# A nanobody against an Acinetobacter DUF2237 protein

The surface this nanobody covers combines loops near the target's N terminus with helices near its C terminus. The target, a DUF2237 domain-containing protein from Acinetobacter, presents a mixture of exposed backbone, hydrophobic side chains and acidic groups there.

Target sequence: MSIHPDPNINRLNVLGEPLSSCCFDPITGYFRNGFCHTATTDLGQHTVCAQMTSEFLNYSQKVGNDLITPFPEAGFPGLKPGDFWCICVTRWVDAYQDGYAPPIKIQACHQAALSYVPLDVLMDYAV

Starting nanobody: EVQLVESGGGLVQAGGSLRLSCVASGIDLDKYAIAWYRQPPGNERDWVATIARDKTYYADSVKGRFTVSRDNAKNTLYLQMNSLEPEDTATYYCWDVANSIWGQGTLVTVSS

Computed backbone of the complex, before any changes:
């Protein structure tokens, strides 16, 4: 039985510190608030703040996750190399397994990502 | 079973130093992020510092004054606190981030 209330894990990153912003331009996040926040309604678990590379963007398009083409109806601007974006953790893991994982802003990756990928792996890609 | 036990708290004068210990059992400190948090009287817990692998991270309020280190032979983390201020008065906890395990805390009181 815990004798201490847990911190609000919805506000913490994979390092156990307060979650840092990912990016405001383009404004990212499941809630489009610039943070990789998540909730039970976020079925995609958009918890990894990734820095887009040409390699990852092209890979993602080929495997059915088109991050390049704008989709204004969903508030998706289309991404370019260098942009930061909160991506689905499983898409990041797939890219990692295939050799195309992009760098990440580790302090902006939500703690929930740890249910899908070990911290050691994420640390190797931290910029 | 993962357990974390903090010790080393006490009363210290402003400007002084104190070293806290966090003894871990059931966890490999090389592979996990362990965070130091503190709870000032009547306030919420605040993040202080994290060590993960060979990297350390610090809250702005303690950067330059506090240092986290690790002794793997003793499976122990240390928080070296220098240049203590009354605002550093708090109960200090270590926290296993991945498993969400807290220690019981150790009280640090910094007097003017």
């Amino acid at each position: 039985m815990s004798i201490h209330p847990d911190p609000n894990i919805n506000r913490l990153n994979v390092l156990g510190e307060p979650l840092s912003s990912c990016c405001f331009d383009p404004i990212t996040g499941y809630f489009r608030n610039g943070f990789c926040h998540t909730a039970t309604t976020d079925l995609g678990q958009h918890t990894v703040c990734a820095q887009m590379t040409s390699e990852f963007l092209n890979y993602s398009q080929k495997v059915g996750n088109d991050l390049i083409t704008p989709f204004p109806e969903a508030g998706f601007p289309g991404l370019k190399p260098g942009d930061f974006w909160c991506i689905c953790v499983t898409r990041w893991v797939d890219a990692y397994q295939d050799g195309y994982a992009p760098p990440i802003k580790i302090q902006a990756c939500h703690q929930a990502a740890l249910s899908y990928v070990p911290l050691d792996v994420l640390m190797d890609y931290a910029v | 079973e993962v357990q974390l036990v903090e010790s080393g708290g006490g009363l210290v004068q402003a400007g002084g130093s104190l070293r806290l210990s966090c003894v871990a059992s059931g966890i490999d400190l090389d592979k996990y992020a362990i965070a130091w948090y503190r709870q000032p009287p009547g306030n919420e817990r605040d993040w202080v510092a994290t060590i993960a692998r060979d990297k350390t991270y610090y809250a702005d309020s303690v950067k330059g004054r506090f240092t986290v280190s690790r002794d793997n032979a003793k499976n122990t983390l240390y928080l070296q606190m220098n240049s203590l201020e009354p605002e550093d008065t708090a109960t200090y906890y270590c926290w296993d981030v991945a498993n969400s395990i807290w220690g019981q805390g150790t009280l640090v009181t910094v007097s003017s």

Residues are numbered sequentially along each chain, not by an antibody scheme. Every structure and effect described here is computed, and none rests on a binding measurement.

In the starting model, the nanobody's framework meets the target's His4 to Pro7 and Gly16 to Pro18. CDR2 runs from the target's Leu15 to the helix carrying Asp120, Met123 and Asp124, while CDR3 touches Leu12, Leu15 and Gly16. Each step mutates the best design so far and is compared with it.

## CDR2 and CDR3 around the Leu15 loop

The first step, Ala52Pro + Tyr57Leu + Ser100Gly, sends computed binding sharply down. In the starting design, Ala52 rests against the target's Met123, Tyr57 lies on Leu15, and Ser100 grazes Asp6. The variant cannot be placed reliably on the target. Proline restricts the backbone and glycine loosens it, so either could disturb a loop, but no single mutation can be blamed.

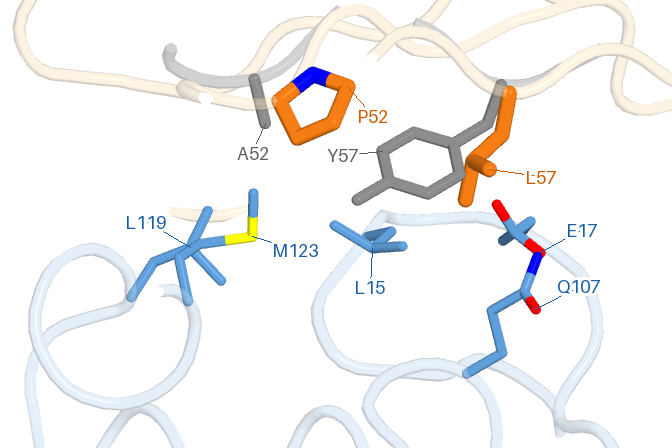
Tyr57Leu and Ala52Pro, overlaid on the earlier pose near Leu15, Glu17 and Met123, with old side chains in gray, new ones in orange and target residues in blue. The close-ups each come from a single predicted structure, whose polar contacts are dashed; some don't hold up in repeat predictions, and the text doesn't count them.

With Thr50Ile, computed binding goes far down. The nanobody's Thr50 both touches the target's Leu15 and hydrogen-bonds to its backbone. Isoleucine keeps the branched shape but is larger and has no hydroxyl. The variant has no dependable pose, plausibly because that hydrogen bond helps hold the loop in register.

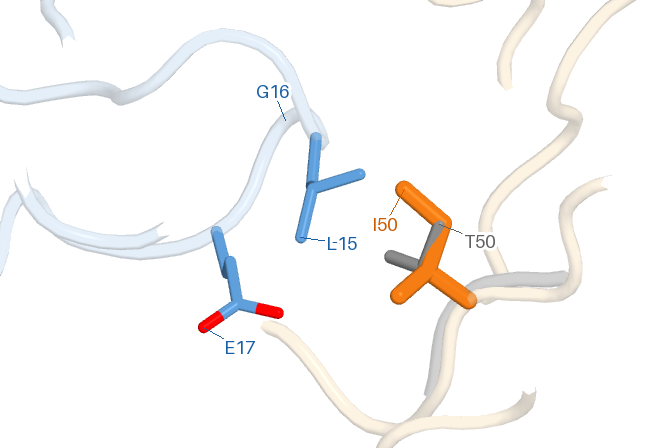
Thr50Ile, overlaid on the earlier pose beside Leu15, Gly16 and Glu17.

Tyr57Met also takes computed binding down a long way. Methionine might in principle replace the ring's hydrophobic contact with the target's Leu15, yet the model finds no convincing arrangement. Hydrophobic character alone appears insufficient here.

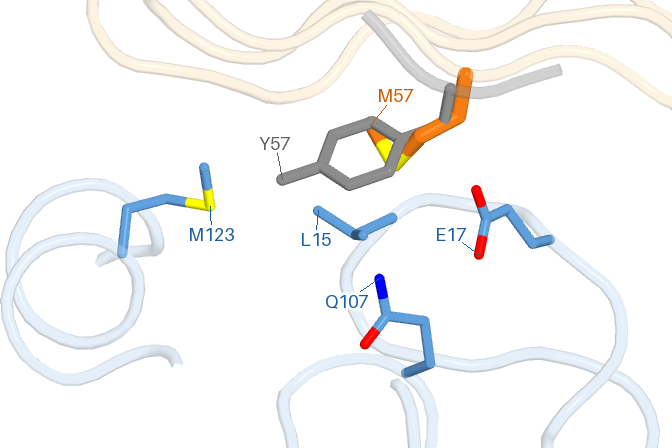
Tyr57Met with the target's Leu15, Glu17, Gln107 and Met123.

In CDR3, Val97Thr + Ala98Gly + Ser100Trp drives computed binding steeply down. Val97 sits against the target's Leu15 and Gly16, while Ala98 and Ser100 only brush Leu114 and Asp6, respectively. The mutations add polarity to a hydrophobic contact, flexibility next to it and bulk further along. Any of these could account for the uncertain placement that results.

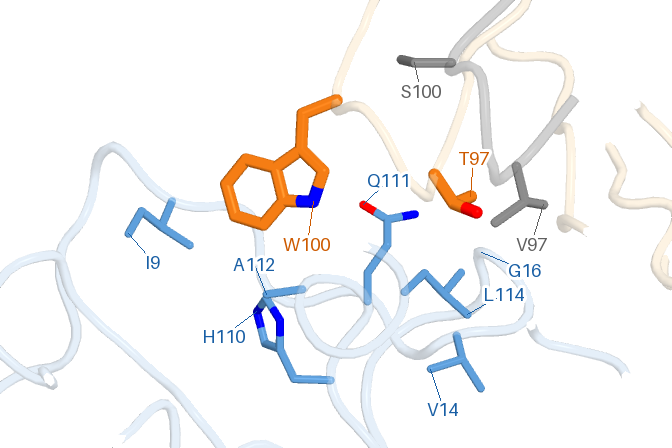
Val97Thr and Ser100Trp near the target's Val14, Gly16, Gln111 and Leu114.

Computed binding goes down heavily with Thr50Arg. Arginine can donate hydrogen bonds, but it is much too long to do so from where threonine's hydroxyl meets the Leu15 backbone, and no reliable complex emerges. Together with the isoleucine result, this suggests that the site needs a side chain both small and polar.

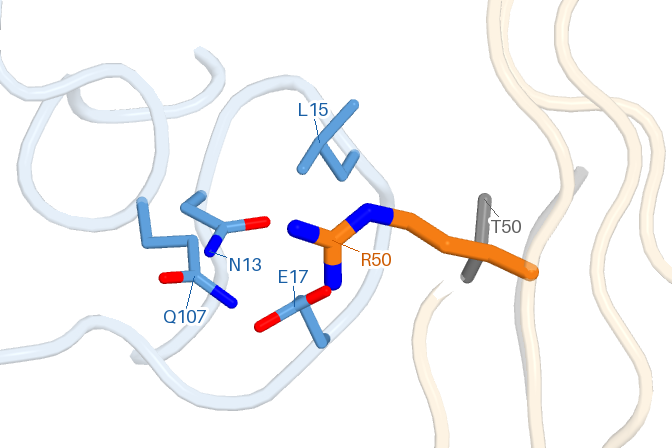
Thr50Arg, overlaid on the earlier pose among Asn13, Leu15, Glu17 and Gln107.

## CDR1 beside Leu119

Ala33Gln brings computed binding far down. The nanobody's Ala33 makes only glancing contact with the target's Leu119, and the glutamine variant has no settled pose. A longer, polar side chain may fit poorly in this hydrophobic neighbourhood, so a light contact need not mean spare room.

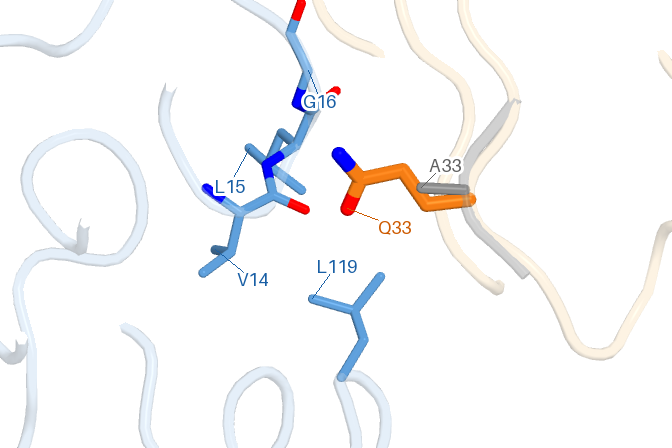
Ala33Gln, overlaid on the earlier pose near Val14, Leu15, Gly16 and Leu119.

For Ala33Ser + Ala52Pro + Ser100Lys, computed binding again goes sharply down. Serine adds a hydroxyl near the target's Leu119, proline replaces the alanine against Met123, and lysine brings a positive charge to a position near Asp6. With the placement uncertain, no new salt bridge can be claimed. Both variants containing Pro52 fare badly, but neither tests it alone. The starting design is still the best design so far.

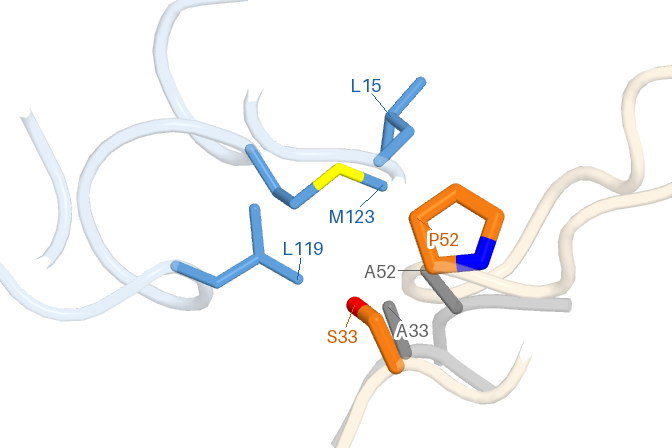
Ala52Pro and Ala33Ser, overlaid on the earlier pose beside Leu15, Leu119 and Met123.

## Glu17 and the Asp120 helix

With Tyr57Asp, computed binding goes far up, and this becomes the best design so far. Residue 57 gives up its contact with the target's Leu15 and lies against Glu17 instead. The nanobody's Thr50 now also touches Glu17 and Lys55 reaches Leu15, while Arg45 loses hold of His4 and Ala52 leaves Met123.

Two neighbouring carboxylates should repel, so the new contact does not itself explain the gain. One possible reading is that a shorter side chain lets CDR2 settle differently on the loop, outweighing the charge penalty.

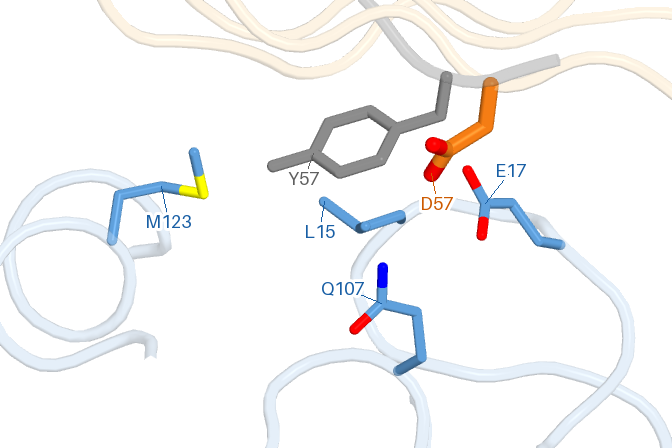
Tyr57Asp with the target's Leu15, Glu17, Gln107 and Met123.

On this new background, Arg53His + Asp57Ser + Val97Thr pushes computed binding far down. The nanobody's Arg53 lies along Met123, forms a salt bridge with Asp124 and hydrogen-bonds to the Asp120 backbone. Histidine, shorter and mostly neutral, is unlikely to do all that. Serine removes the like charge near Glu17, and threonine makes the contact with Leu15 and Gly16 more polar. No trustworthy pose remains to separate these effects.

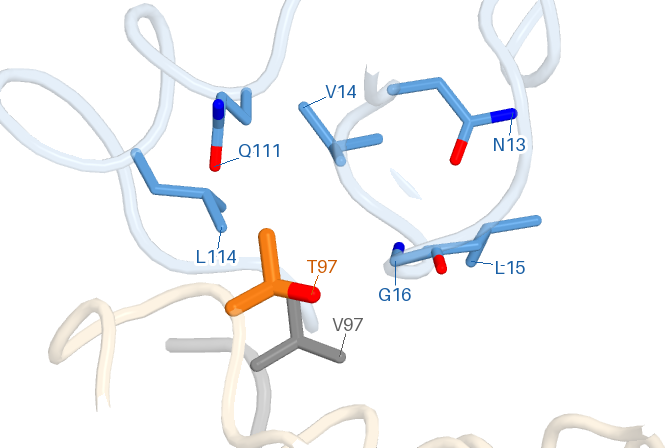
Val97Thr near the target's Val14, Leu15, Gly16 and Leu114.

Arg53Lys sends computed binding down by a large margin. Lysine retains the contact with the target's Met123 and the salt bridge to Asp124, but loses the hydrogen bond to the Asp120 backbone. Positive charge alone seems insufficient: arginine's broad, flat guanidinium group can engage acceptors in more directions than lysine's amine.

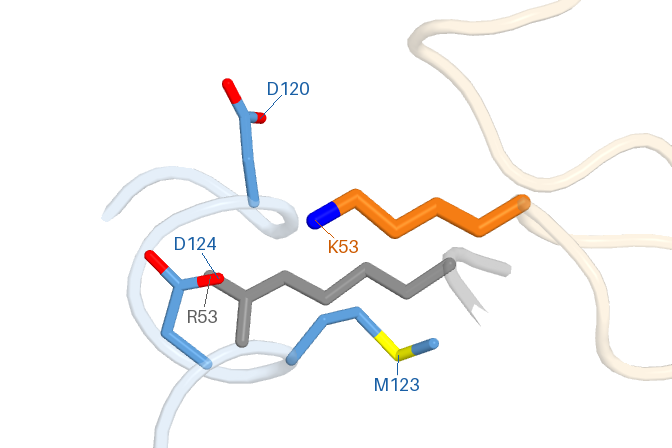
Arg53Lys with the target's Asp120, Met123 and Asp124.

## The hydrophobic patch at Leu114 and Leu119

Computed binding goes down with Ala98Met. Where alanine only skims the target's Leu114, methionine makes a fuller contact. That looks favorable, so the contacts do not explain the loss. Ordering a flexible side chain may cost more than the extra contact returns.

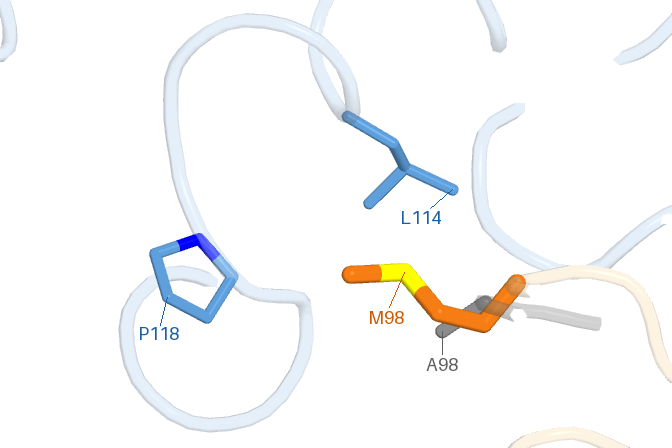
Ala98Met beside the target's Leu114 and Pro118.

Tyr32Asn + Arg53Gly + Asp57Tyr takes computed binding steeply down. Asparagine replaces a ring that brushes the target's Leu119, glycine removes the side chain linking CDR2 to the Asp120 helix, and tyrosine returns in place of the aspartate by Glu17. The complex is no longer modelled with confidence. Earlier single mutations make positions 53 and 57 reasonable suspects, while the effect of Asn32 is unknown.

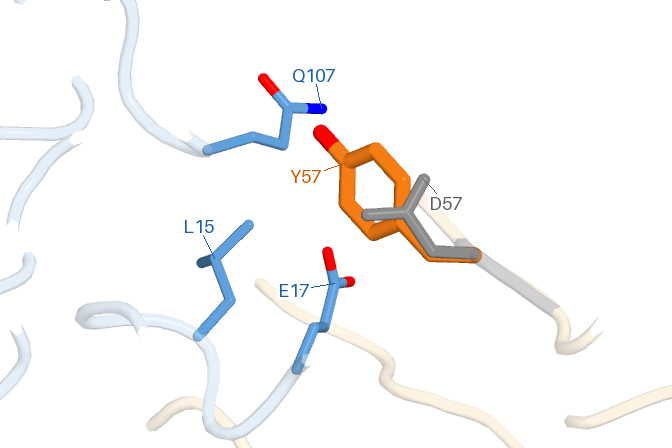
Asp57Tyr, overlaid on the earlier pose near Leu15, Glu17 and Gln107.

Under Tyr32Asp + Trp95Thr + Ala98Ser, computed binding goes far down. The three original residues meet the target's Leu119, Leu12 and Leu114, respectively, with Trp95 making the only substantial contact. Each replacement offers a polar group to a leucine, and threonine also removes a large aromatic surface. This may be why no clear pose is found, though the individual contributions remain unresolved.

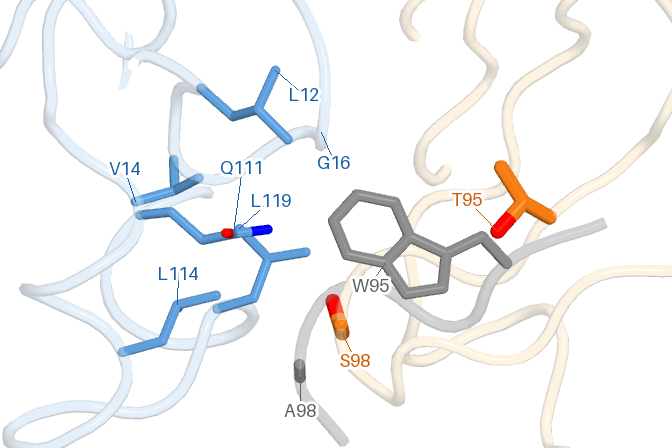
Trp95Thr and Ala98Ser near the target's Leu12, Gly16, Leu114 and Leu119.

## From Glu17 across to Met123

Tyr32Val + Lys55Arg + Asp57Thr sends computed binding strongly up, and all three mutations are carried forward. Thr57 stays against the target's Glu17 but replaces the like charge with a hydrogen bond. Arg55 keeps lysine's contact with Leu15 and adds a salt bridge to Glu17. Val32 lightly touches Met123 as well as Leu119. Better pairing with Glu17 is the likeliest explanation, although no variant isolates any of the three.

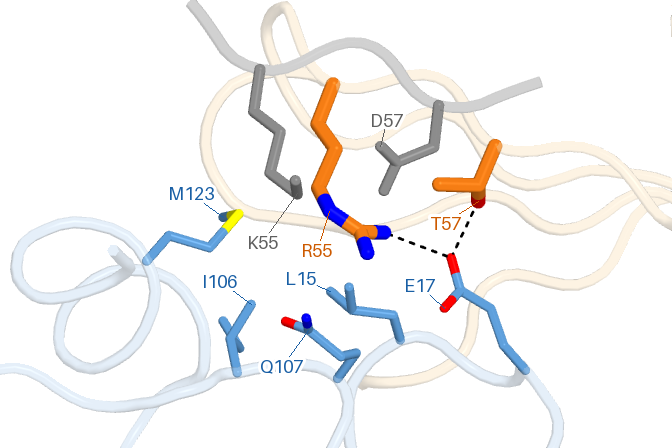
Lys55Arg and Asp57Thr with the target's Leu15, Glu17, Gln107 and Met123.

With Lys31Tyr + Arg55His + Ala98Tyr, computed binding goes sharply down. His55 loses both the Leu15 contact and the Glu17 salt bridge and rests on the target's Met123, as Ala52 now does too. Tyr31 still touches Asp120 but lacks lysine's complementary charge, and Tyr98 only grazes Leu114, like the alanine it replaces. The lost salt bridge is a plausible cause, but it is not tested alone.

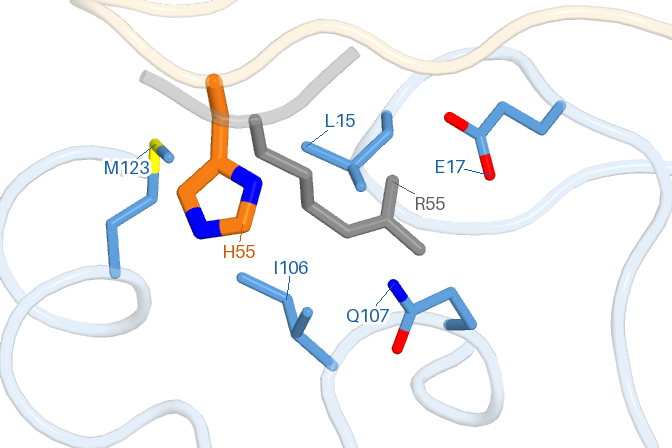
Arg55His among the target's Leu15, Glu17, Gln107 and Met123.

Val32Trp moves computed binding down. Despite its size, tryptophan only brushes the target's Leu119 and loses valine's faint contact with Met123, which the nanobody's Ala52 touches instead. These small shifts do not clearly explain the result, but the extra bulk buys no closer contact.

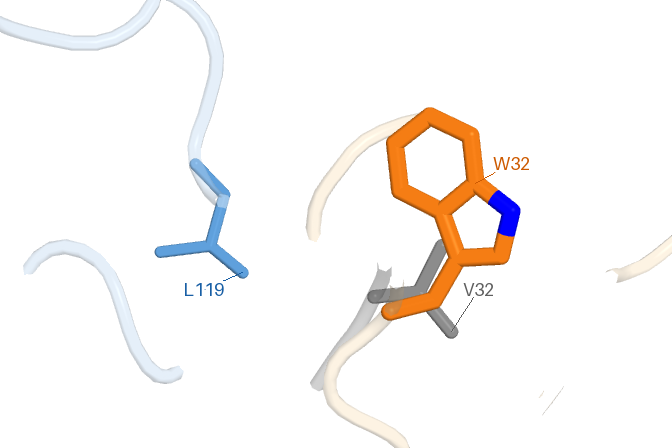
Val32Trp beside the target's Leu119.

## The whole interface

The best design overall differs from the start by Tyr32Val + Lys55Arg + Tyr57Thr. Its computed binding is far stronger, and its interface is modelled with confidence.

Final nanobody: EVQLVESGGGLVQAGGSLRLSCVASGIDLDKVAIAWYRQPPGNERDWVATIARDRTTYADSVKGRFTVSRDNAKNTLYLQMNSLEPEDTATYYCWDVANSIWGQGTLVTVSS

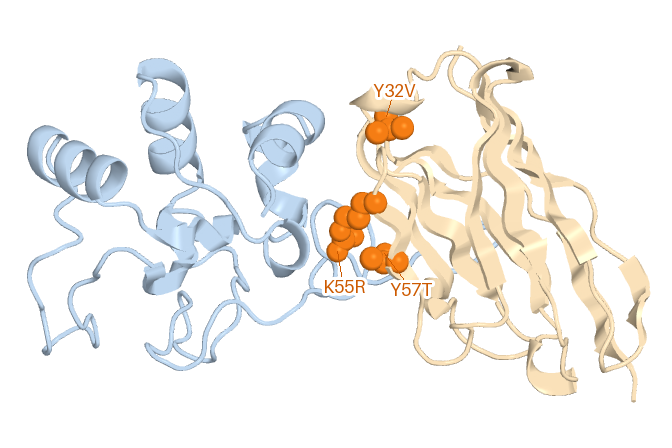
The final complex, with the target in pale blue, the nanobody in pale orange and the side chains that differ from the start as orange spheres.

The predictions favor a binder that surrounds the target's Leu15 to Glu17 loop with well-matched groups. Small, polar Thr50 bonds to the Leu15 backbone, Thr57 offers Glu17 a hydroxyl, and Arg55 supplies both a counter-charge for Glu17 and a nonpolar stem for Leu15. On the helix, position 53 favors arginine, lying along Met123 and pairing with Asp124. Its bond to the Asp120 backbone is absent from the final model, so that bond alone may not explain the preference. Lys31 sits against Asp120.

Hydrophobic residues complete the site, with Ala33 and Val97 at the target's Leu15 and Trp95 at Leu12. In the framework, which no step mutates, Tyr37 bonds to the Gly16 backbone, Arg45 bonds to His4, Trp47 covers Glu17 and Pro18, and Trp102 meets Pro7.

The predictions argue against enlarging the side chains at 32, 33, 50 or 98, against methionine or tyrosine at 57, and against substituting lysine for Arg53. Proline at 52, histidine at 55 and threonine at 95 or 97 are also suspect, though each appears only alongside other mutations.